# A nanobody against a helical surface of a DUF4325 protein

The surface covered by this nanobody, on a bacterial DUF4325 domain-containing protein, was mostly helical, with exposed hydrophobic side chains lying beside small polar and acidic ones.

Target sequence: MRIELKKFGNNLSSRPAGKEAYLSARAYILPKDKNEKVEIDFTGVDVLTPSWADEFLTPIKKEFGDNLVLLPSNNVTIKSTLEFLEEIK

Starting nanobody: EVQLVESGGGLVQPGRSLTLSCAASGSISSLNGMGWYRQAPGKQRELVAAIMLEYAAYADSVKGRFTISRDNAKNSIYLQMNSLRPEDTALYYCARRDLGISSRRYWGQGTQVTVSS

Predicted starting complex, target first:
């Protein structure tokens, strides 16, 4: 399963927007089998903030564990956000 | 190339407050994650608080008592420490994450905080 984050927008900021995106993904996108791989594709995303990412990615990591795969990105804002969230966990 | 200098440590009684400062020799970006770590004798260094953009995170042991902040005009971050306890006694380090290499960080030399009667 691959999730293209650009479908939620180009500027993924704010905690409420991240929570709404997670609830939508949980209801309509995420596989019910927690052993299925879930790949996150950051292509086309210009901004990802820690607040948005914490509301969206953190609960998916809790549910899918090592089956959550974050695909690489060259975007400095995205890289910085992901590295920051990993360090504080 | 970037130097971090901590200050504001000292000896204080339990229940009192201290403000730690960390001055950077070069410009800091809100995209560079920065934070405070501490190390007590015989223990591993642990995260206390970290900040990036508007997001601040805290260790559970300090939530509600400590506040991290950033002042870009002064190239500095701060740690306001309230309701200090003897368990907060440690050498406190400022750190700045380098972009592009997830394990690379720049560290200050540390400032000692001692909480004792």
């Amino acid at each position: 399963m691959r999730i293209e984050l650009k479908k939620f927008g180009n500027n993924l900021s704010s905690r409420p927007a991240g929570k709404e995106a997670y609830l939508s993904a949980r209801a309509y996108i995420l596989p019910k089998d927690k052993n299925e791989k879930v790949e996150i594709d950051f292509t086309g995303v210009d901004v990802l903030t820690p607040s948005w990412a914490d509301e969206f990615l953190t609960p998916i990591k809790k549910e899918f564990g090592d089956n959550l795969v974050l695909l690489p990105s060259n975007n400095v804002t995205i890289k910085s956000t992901l590295e920051f969230l990993e360090e504080i966990k | 190339e970037v130097q971090l200098v901590e200050s504001g440590g000292g000896l204080v009684q339990p229940g009192r407050s201290l403000t730690l400062s960390c001055a950077a020799s070069g410009s800091i970006s809100s995209l560079n994650g920065m934070g405070w770590y501490r190390q007590a004798p015989g223990k591993q260094r642990e995260l206390v608080a970290a900040i990036m953009l508007e997001y601040a995170a805290y260790a559970d042991s300090v939530k509600g008592r400590f506040t991290i902040s950033r002042d870009n005009a002064k190239n500095s971050i701060y740690l306001q420490m309230n309701s200090l306890r003897p368990e907060d006694t440690a050498l406190y380090y400022c750190a700045r994450r380098d972009l592009g290499i997830s394990s690379r960080r720049y560290w200050g030399q540390g400032t000692q905080v001692t909480v004792s009667s």

The nanobody's CDR2 lay across target Thr49, Pro50, Ser51 and Asp54 and reached the helix bearing Phe84 and Ile88. Its CDR3 met Glu83 and Glu87 on that helix. Residues are numbered sequentially along each chain, not by an antibody scheme.

Each design was made from, and compared with, the best so far, called the template. All structures and binding effects were computed, and would need experiments to confirm them.

## 1. Ala57Ser and Ser103Thr

In the starting template, binder Ala57 rested against target Ile88, while binder Ser103 had no steady partner. The binder was changed by Ala57Ser and Ser103Thr, and a large predicted impairment followed. No reliable binding geometry emerged. A hydroxyl may have been unwelcome beside isoleucine, although neither swap was tested alone.

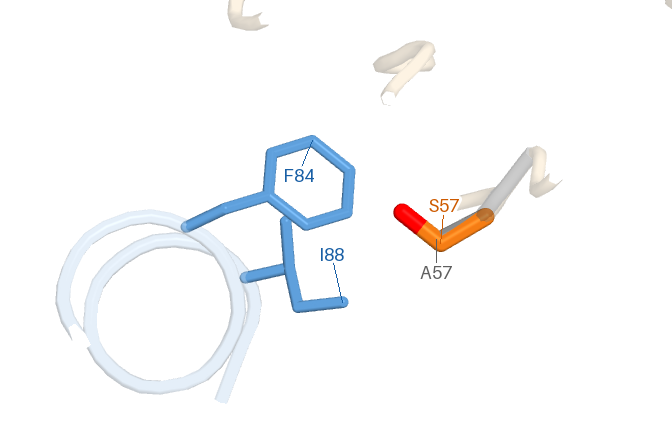
Ala57Ser laid onto the template's pose near target Phe84 and Ile88, with the old side chain gray, the new one orange and target residues blue. These views use one predicted model apiece and draw its polar contacts as dashes; the discussion ignores those that don't recur across predictions.

## 2. Glu54Ala and Tyr55Lys

Binder Glu54 hydrogen-bonded to target Ser51. Its neighbor Tyr55 lay against target Pro50, Ser51, Phe84 and Ile88 and hydrogen-bonded to target Asp54. With Glu54Ala and Tyr55Lys in place, predicted binding was far weaker than for the template. The binder could not be placed with confidence, perhaps because alanine offered no side-chain hydrogen bond and lysine no broad ring face.

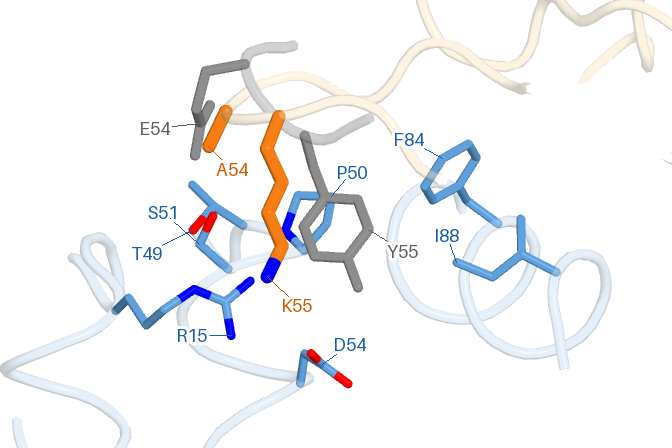
Tyr55Lys and Glu54Ala laid onto the template's pose, near target Pro50, Ser51, Asp54 and Phe84.

## 3. Leu99Tyr and Gly100Asp

In CDR3, Leu99 grazed target Val76 and Ser80, and Gly100 grazed target Lys79 and Glu83. Following Leu99Tyr and Gly100Asp, the modelled complex showed essentially unchanged binding, and the template stayed.

The new tyrosine lay along target Ser80, Glu83, Phe84 and Glu87, hydrogen-bonding to the last, while the aspartate found no lasting partner. Binder Tyr55 also reached target Arg15. Added negative charge near an acidic helix may have offset the tyrosine's contacts.

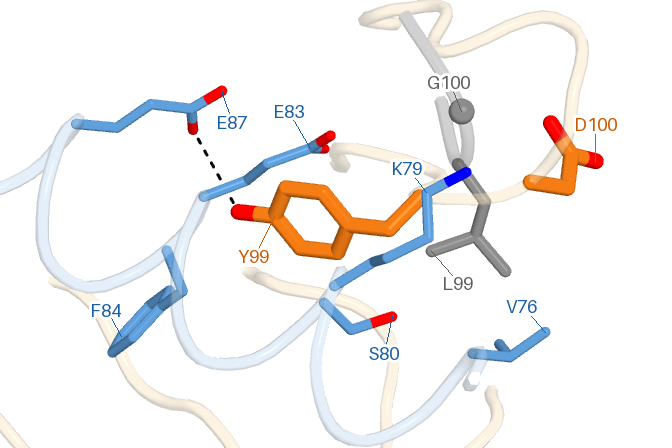
Leu99Tyr and Gly100Asp beside target Ser80, Glu83, Phe84 and Glu87.

## 4. Glu54Asp and Ser102Tyr

Glu54Asp shortened the binder side chain bonded to target Ser51, and Ser102Tyr enlarged one touching target Glu83. Predicted binding was flat against the template. The aspartate kept the hydrogen bond, whereas the tyrosine made no persistent contact, suggesting that either acid could serve and that the serine's contact mattered little.

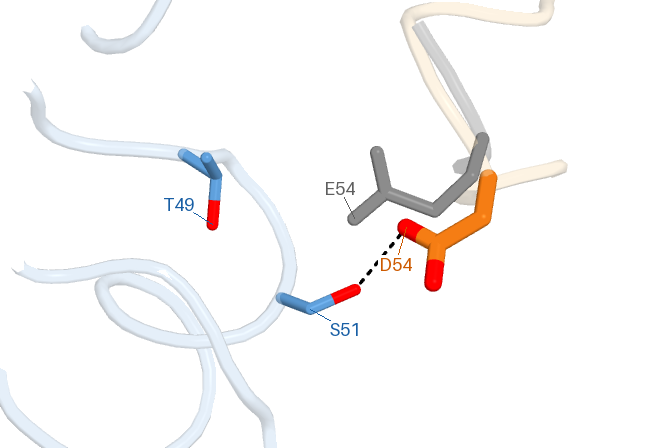
Glu54Asp beside target Thr49 and Ser51.

## 5. Leu53Thr and Tyr55Asp

Leu53Thr altered the binder's contact with target Thr49, and Tyr55Asp removed the ring lying against target Pro50, Asp54 and Phe84. Computationally, this design bound far less favorably than the template. Its placement was uncertain. A carboxylate beside target Asp54 probably added repulsion to lost packing, although the threonine may have contributed.

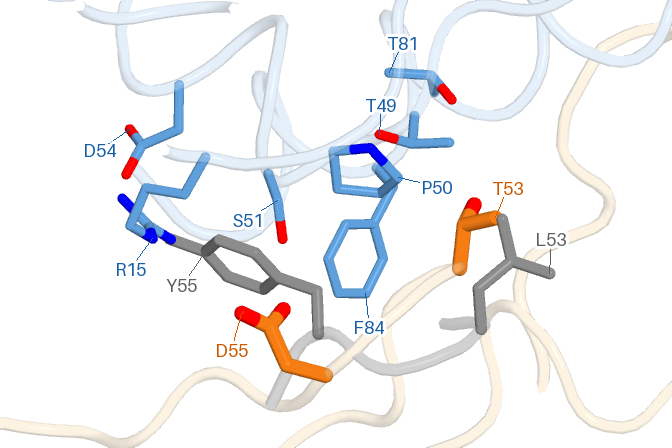
Tyr55Asp and Leu53Thr laid onto the template's pose, near target Thr49, Pro50, Asp54 and Phe84.

## 6. Ala57Thr and Arg105His

Binder Ala57 touched target Ile88, and binder Arg105 formed a salt bridge with target Glu87. The swaps Ala57Thr and Arg105His brought a severe predicted impairment, with no dependable model of the complex. Histidine, shorter and mostly neutral, was unlikely to sustain the bridge, and threonine may have crowded the isoleucine.

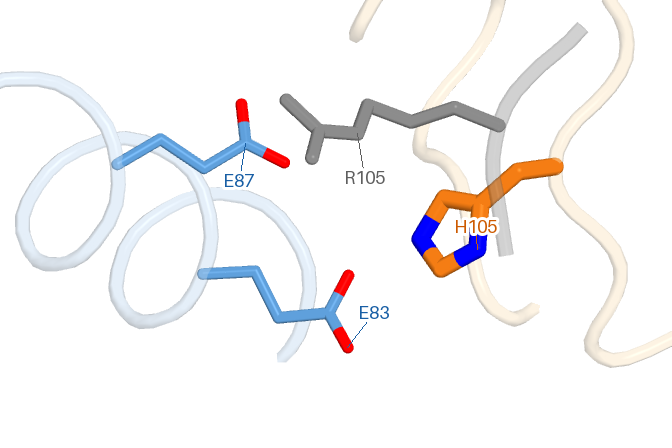
Arg105His near target Glu83 and Glu87.

## 7. Met52Gln and Arg105Asn

Binder Met52 nestled among target Pro50, Ser80, Thr81 and Phe84, while binder Arg105 paired with target Glu87. With Met52Gln and Arg105Asn in place, binding was computed to be far weaker than for the template. No convincing arrangement was found. Placing an amide in a largely nonpolar site, losing a charge pair, or both could have been responsible.

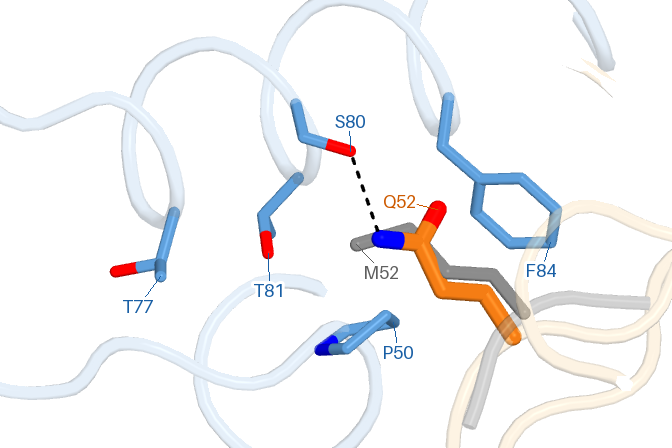
Met52Gln among target Pro50, Ser80, Thr81 and Phe84.

## 8. Leu31Asn and Gly100Tyr

Leu31 in CDR1 brushed target Thr77 and Ser80, and binder Gly100 brushed target Lys79 and Glu83. Following Leu31Asn and Gly100Tyr, the complex showed about the same predicted binding. The asparagine made a backbone hydrogen bond with target Ser80, and binder Tyr100 and Leu99 both met target Val76. These contacts were perhaps too peripheral to matter.

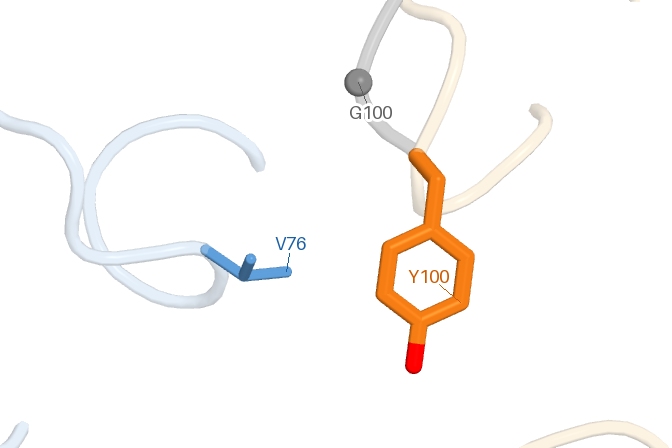
Gly100Tyr beside target Val76, with the template laid onto the new pose.

## 9. Leu31Asn and Leu99Met

Leu31Asn and Leu99Met replaced binder leucines that only skimmed the target around Val76, Thr77 and Ser80. Computed binding stayed level with the template. The asparagine held no steady contact this time, and the methionine lightly touched target Thr77 and Ser80, so little seemed to have been lost or gained.

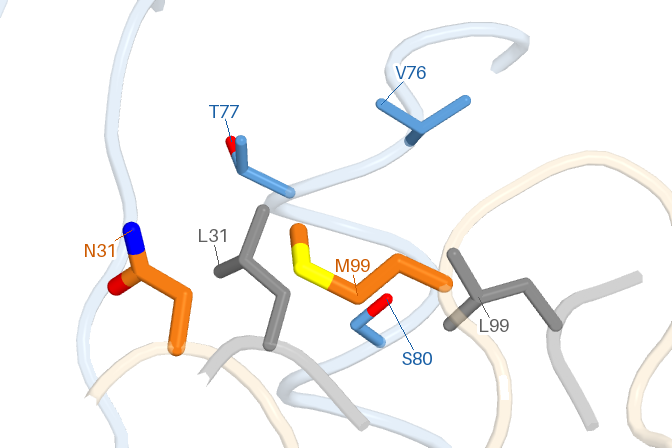
Leu99Met and Leu31Asn near target Val76, Thr77 and Ser80.

## 10. Tyr55Trp and Ser102His

Tyr55Trp enlarged the binder ring set against target Pro50, Phe84 and Ile88, and Ser102His replaced the serine beside target Glu83. Computationally, the design bound unfavorably compared with the template, still the starting nanobody. Its contacts could not be assigned reliably. The indole may have fitted the site poorly, though an effect of the histidine could not be excluded.

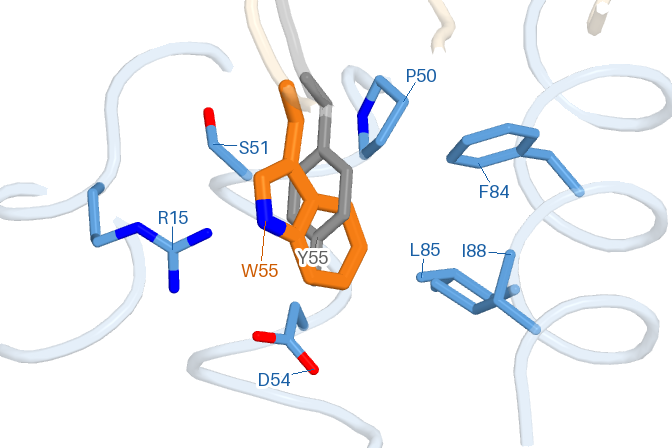
Tyr55Trp among target Arg15, Pro50, Asp54, Phe84 and Ile88.

## 11. Leu31Tyr and Tyr55Phe

Leu31Tyr changed the binder residue skimming target Thr77 and Ser80, and Tyr55Phe removed the hydroxyl from the ring hydrogen-bonded to target Asp54. A predicted enhancement followed, and this design became the template.

Binder Tyr31 settled against target Thr77. The phenylalanine lost the hydrogen bond but kept the ring's other contacts and added target Arg15. Packing therefore seemed more important here than the hydroxyl, although either swap could have supplied the gain.

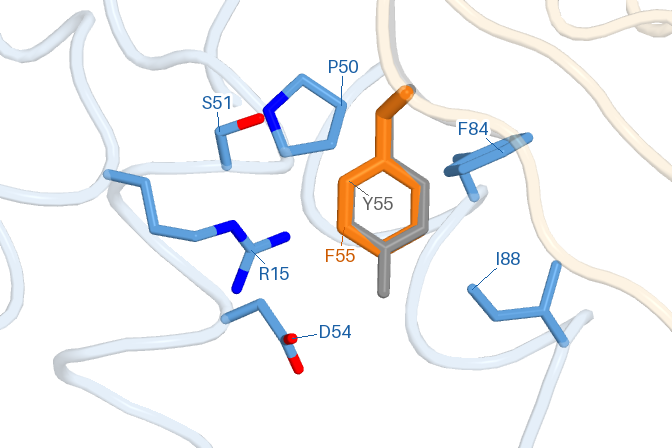
Tyr55Phe among target Arg15, Pro50, Asp54, Phe84 and Ile88.

## 12. Leu99Asp and Arg105Lys

Binder Leu99 still grazed target Val76 and Ser80, and binder Arg105 bridged to target Glu87. With Leu99Asp and Arg105Lys in place, predicted binding was about that of the new template, which was retained. The aspartate made only glancing contacts, while lysine preserved the salt bridge. Set beside the histidine and asparagine designs, this suggested that position 105 chiefly needed positive charge.

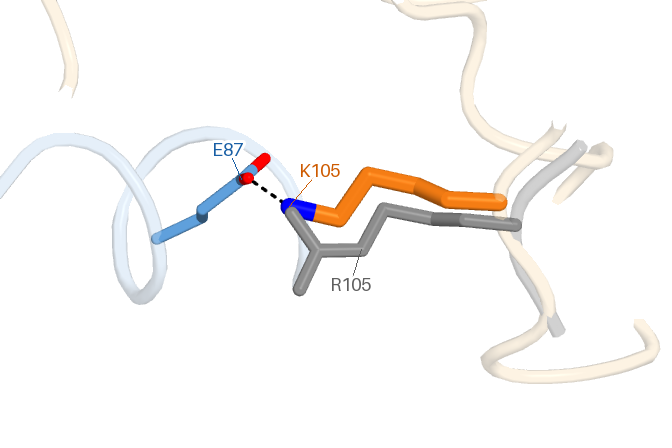
Arg105Lys beside target Glu87.

## 13. Gly100Asn and Ile101Val

In this template, binder Gly100 made a backbone hydrogen bond with target Ser80, and binder Ile101 brushed target Glu83. Following Gly100Asn and Ile101Val, modelled binding was essentially unchanged. Neither new residue engaged the target steadily, but binder Ser102 gained a hydrogen bond to target Glu83, possibly in compensation.

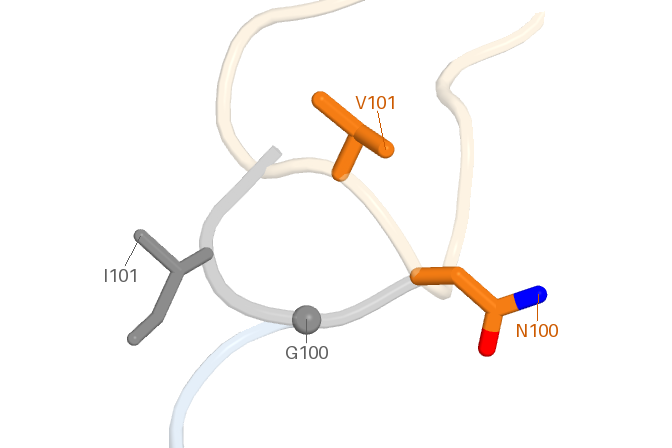
Gly100Asn and Ile101Val, with the template laid onto the new pose and no target residue near enough to draw.

## 14. Leu53Tyr and Leu99Tyr

Leu53Tyr replaced the binder leucine on target Thr49, and Leu99Tyr the one loosely touching target Val76 and Ser80. Predicted binding went up, and both swaps entered the template.

Binder Tyr53 covered target Thr49 and Pro50. Binder Tyr99 lay along target Ser80, Glu83, Phe84 and Glu87, with a backbone hydrogen bond to Ser80 and a hydrogen bond to Glu87. Framework Tyr37 lost its own bond to that glutamate, and binder Met52 lost touch with target Thr81. Broader aromatic coverage probably outweighed these losses, though neither tyrosine was tested alone.

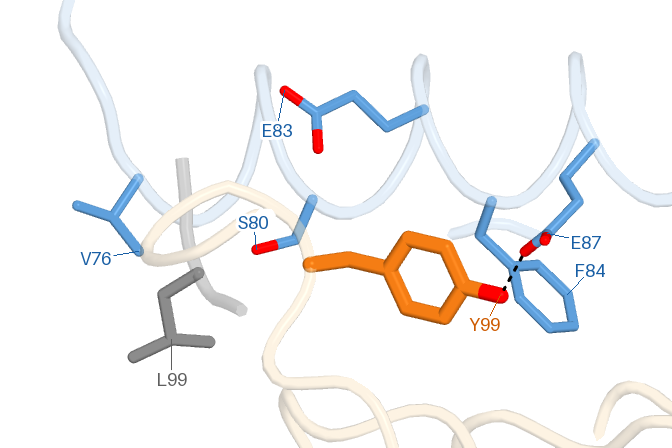
Leu99Tyr beside target Ser80, Glu83, Phe84 and Glu87.

## 15. Phe55Arg and Tyr99Gln

Phe55Arg removed the binder ring touching target Arg15, Pro50, Asp54, Phe84, Leu85 and Ile88, and Tyr99Gln removed the one stretching from target Ser80 to Glu87. Computationally, this design bound much less favorably than the template, and no trustworthy geometry resulted. Flexible polar chains presumably could not replace the rings, and target Arg15 may have repelled the arginine.

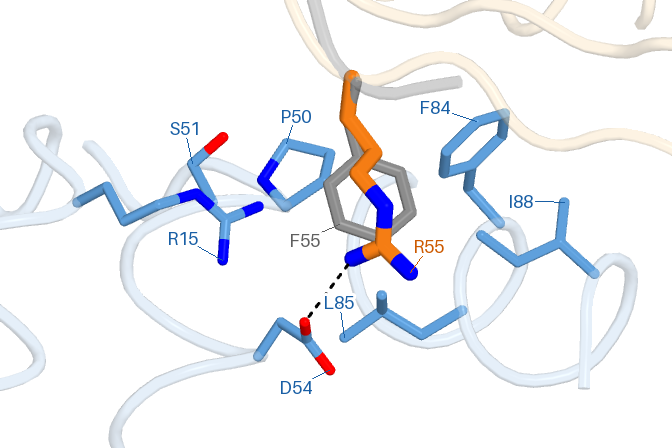
Phe55Arg among target Arg15, Pro50, Asp54, Phe84 and Ile88.

## 16. Tyr31Leu and Glu54Asp

Binder Tyr31 by now only grazed target Ser80, while binder Glu54 still bonded to target Ser51. The binder was changed by Tyr31Leu and Glu54Asp, and predicted binding was enhanced, so both swaps were kept.

The restored leucine sat against target Thr77, and the aspartate maintained the hydrogen bond. These modest changes did not clearly explain the gain, and Glu54Asp had earlier appeared in a neutral design.

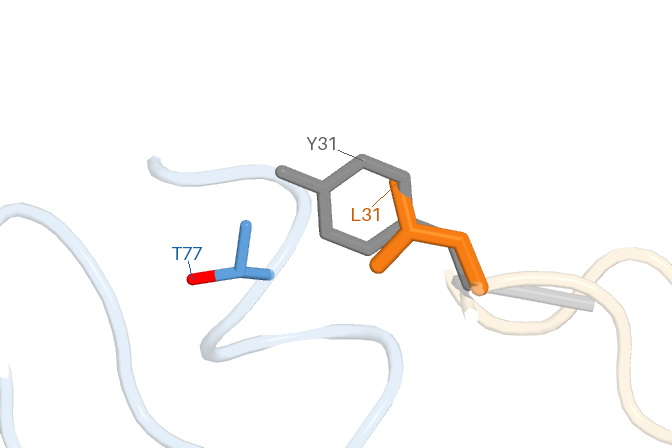
Tyr31Leu beside target Thr77.

## What the target asked of a binder

Design 16 was the best overall, differing from the start by Leu53Tyr, Glu54Asp, Tyr55Phe and Leu99Tyr. It was predicted to bind far better than the start, with moderate confidence in its modelled interface.

Final sequence: EVQLVESGGGLVQPGRSLTLSCAASGSISSLNGMGWYRQAPGKQRELVAAIMYDFAAYADSVKGRFTISRDNAKNSIYLQMNSLRPEDTALYYCARRDYGISSRRYWGQGTQVTVSS

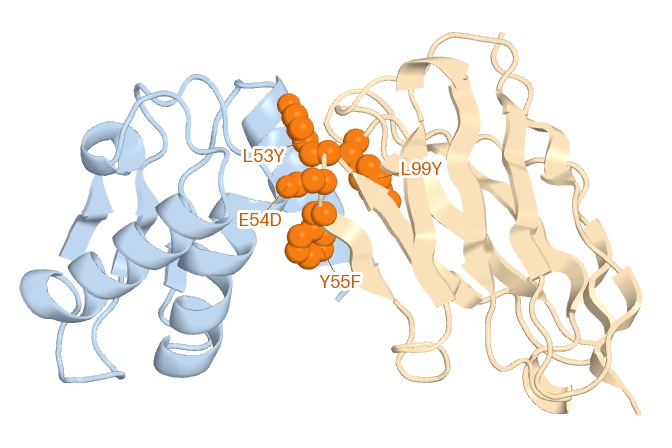
The whole final complex, with the target pale blue, the binder pale orange and side chains that differ from the start as orange spheres.

The predictions favored a nonpolar CDR2 face over target Pro50, Phe84 and Ile88, built from phenylalanine at binder position 55, methionine at 52 and alanines at 50 and 57. Beside it, the best design used tyrosine at 53 to cover target Thr49 and Pro50, and an acid at 54 to hydrogen-bond with target Ser51. In CDR3, the favored arrangement laid Tyr99 along the helix and set positive charges at 97 and 105 against the target's Glu83 and Glu87 patch. Binder positions 31 and 100 to 102 appeared more tolerant.

The swaps to avoid, as predicted, were charged or oversized residues at 55, polar ones at 52 or 57, and loss of positive charge at 105. Because swaps always came in pairs, each of these preferences remained an inference.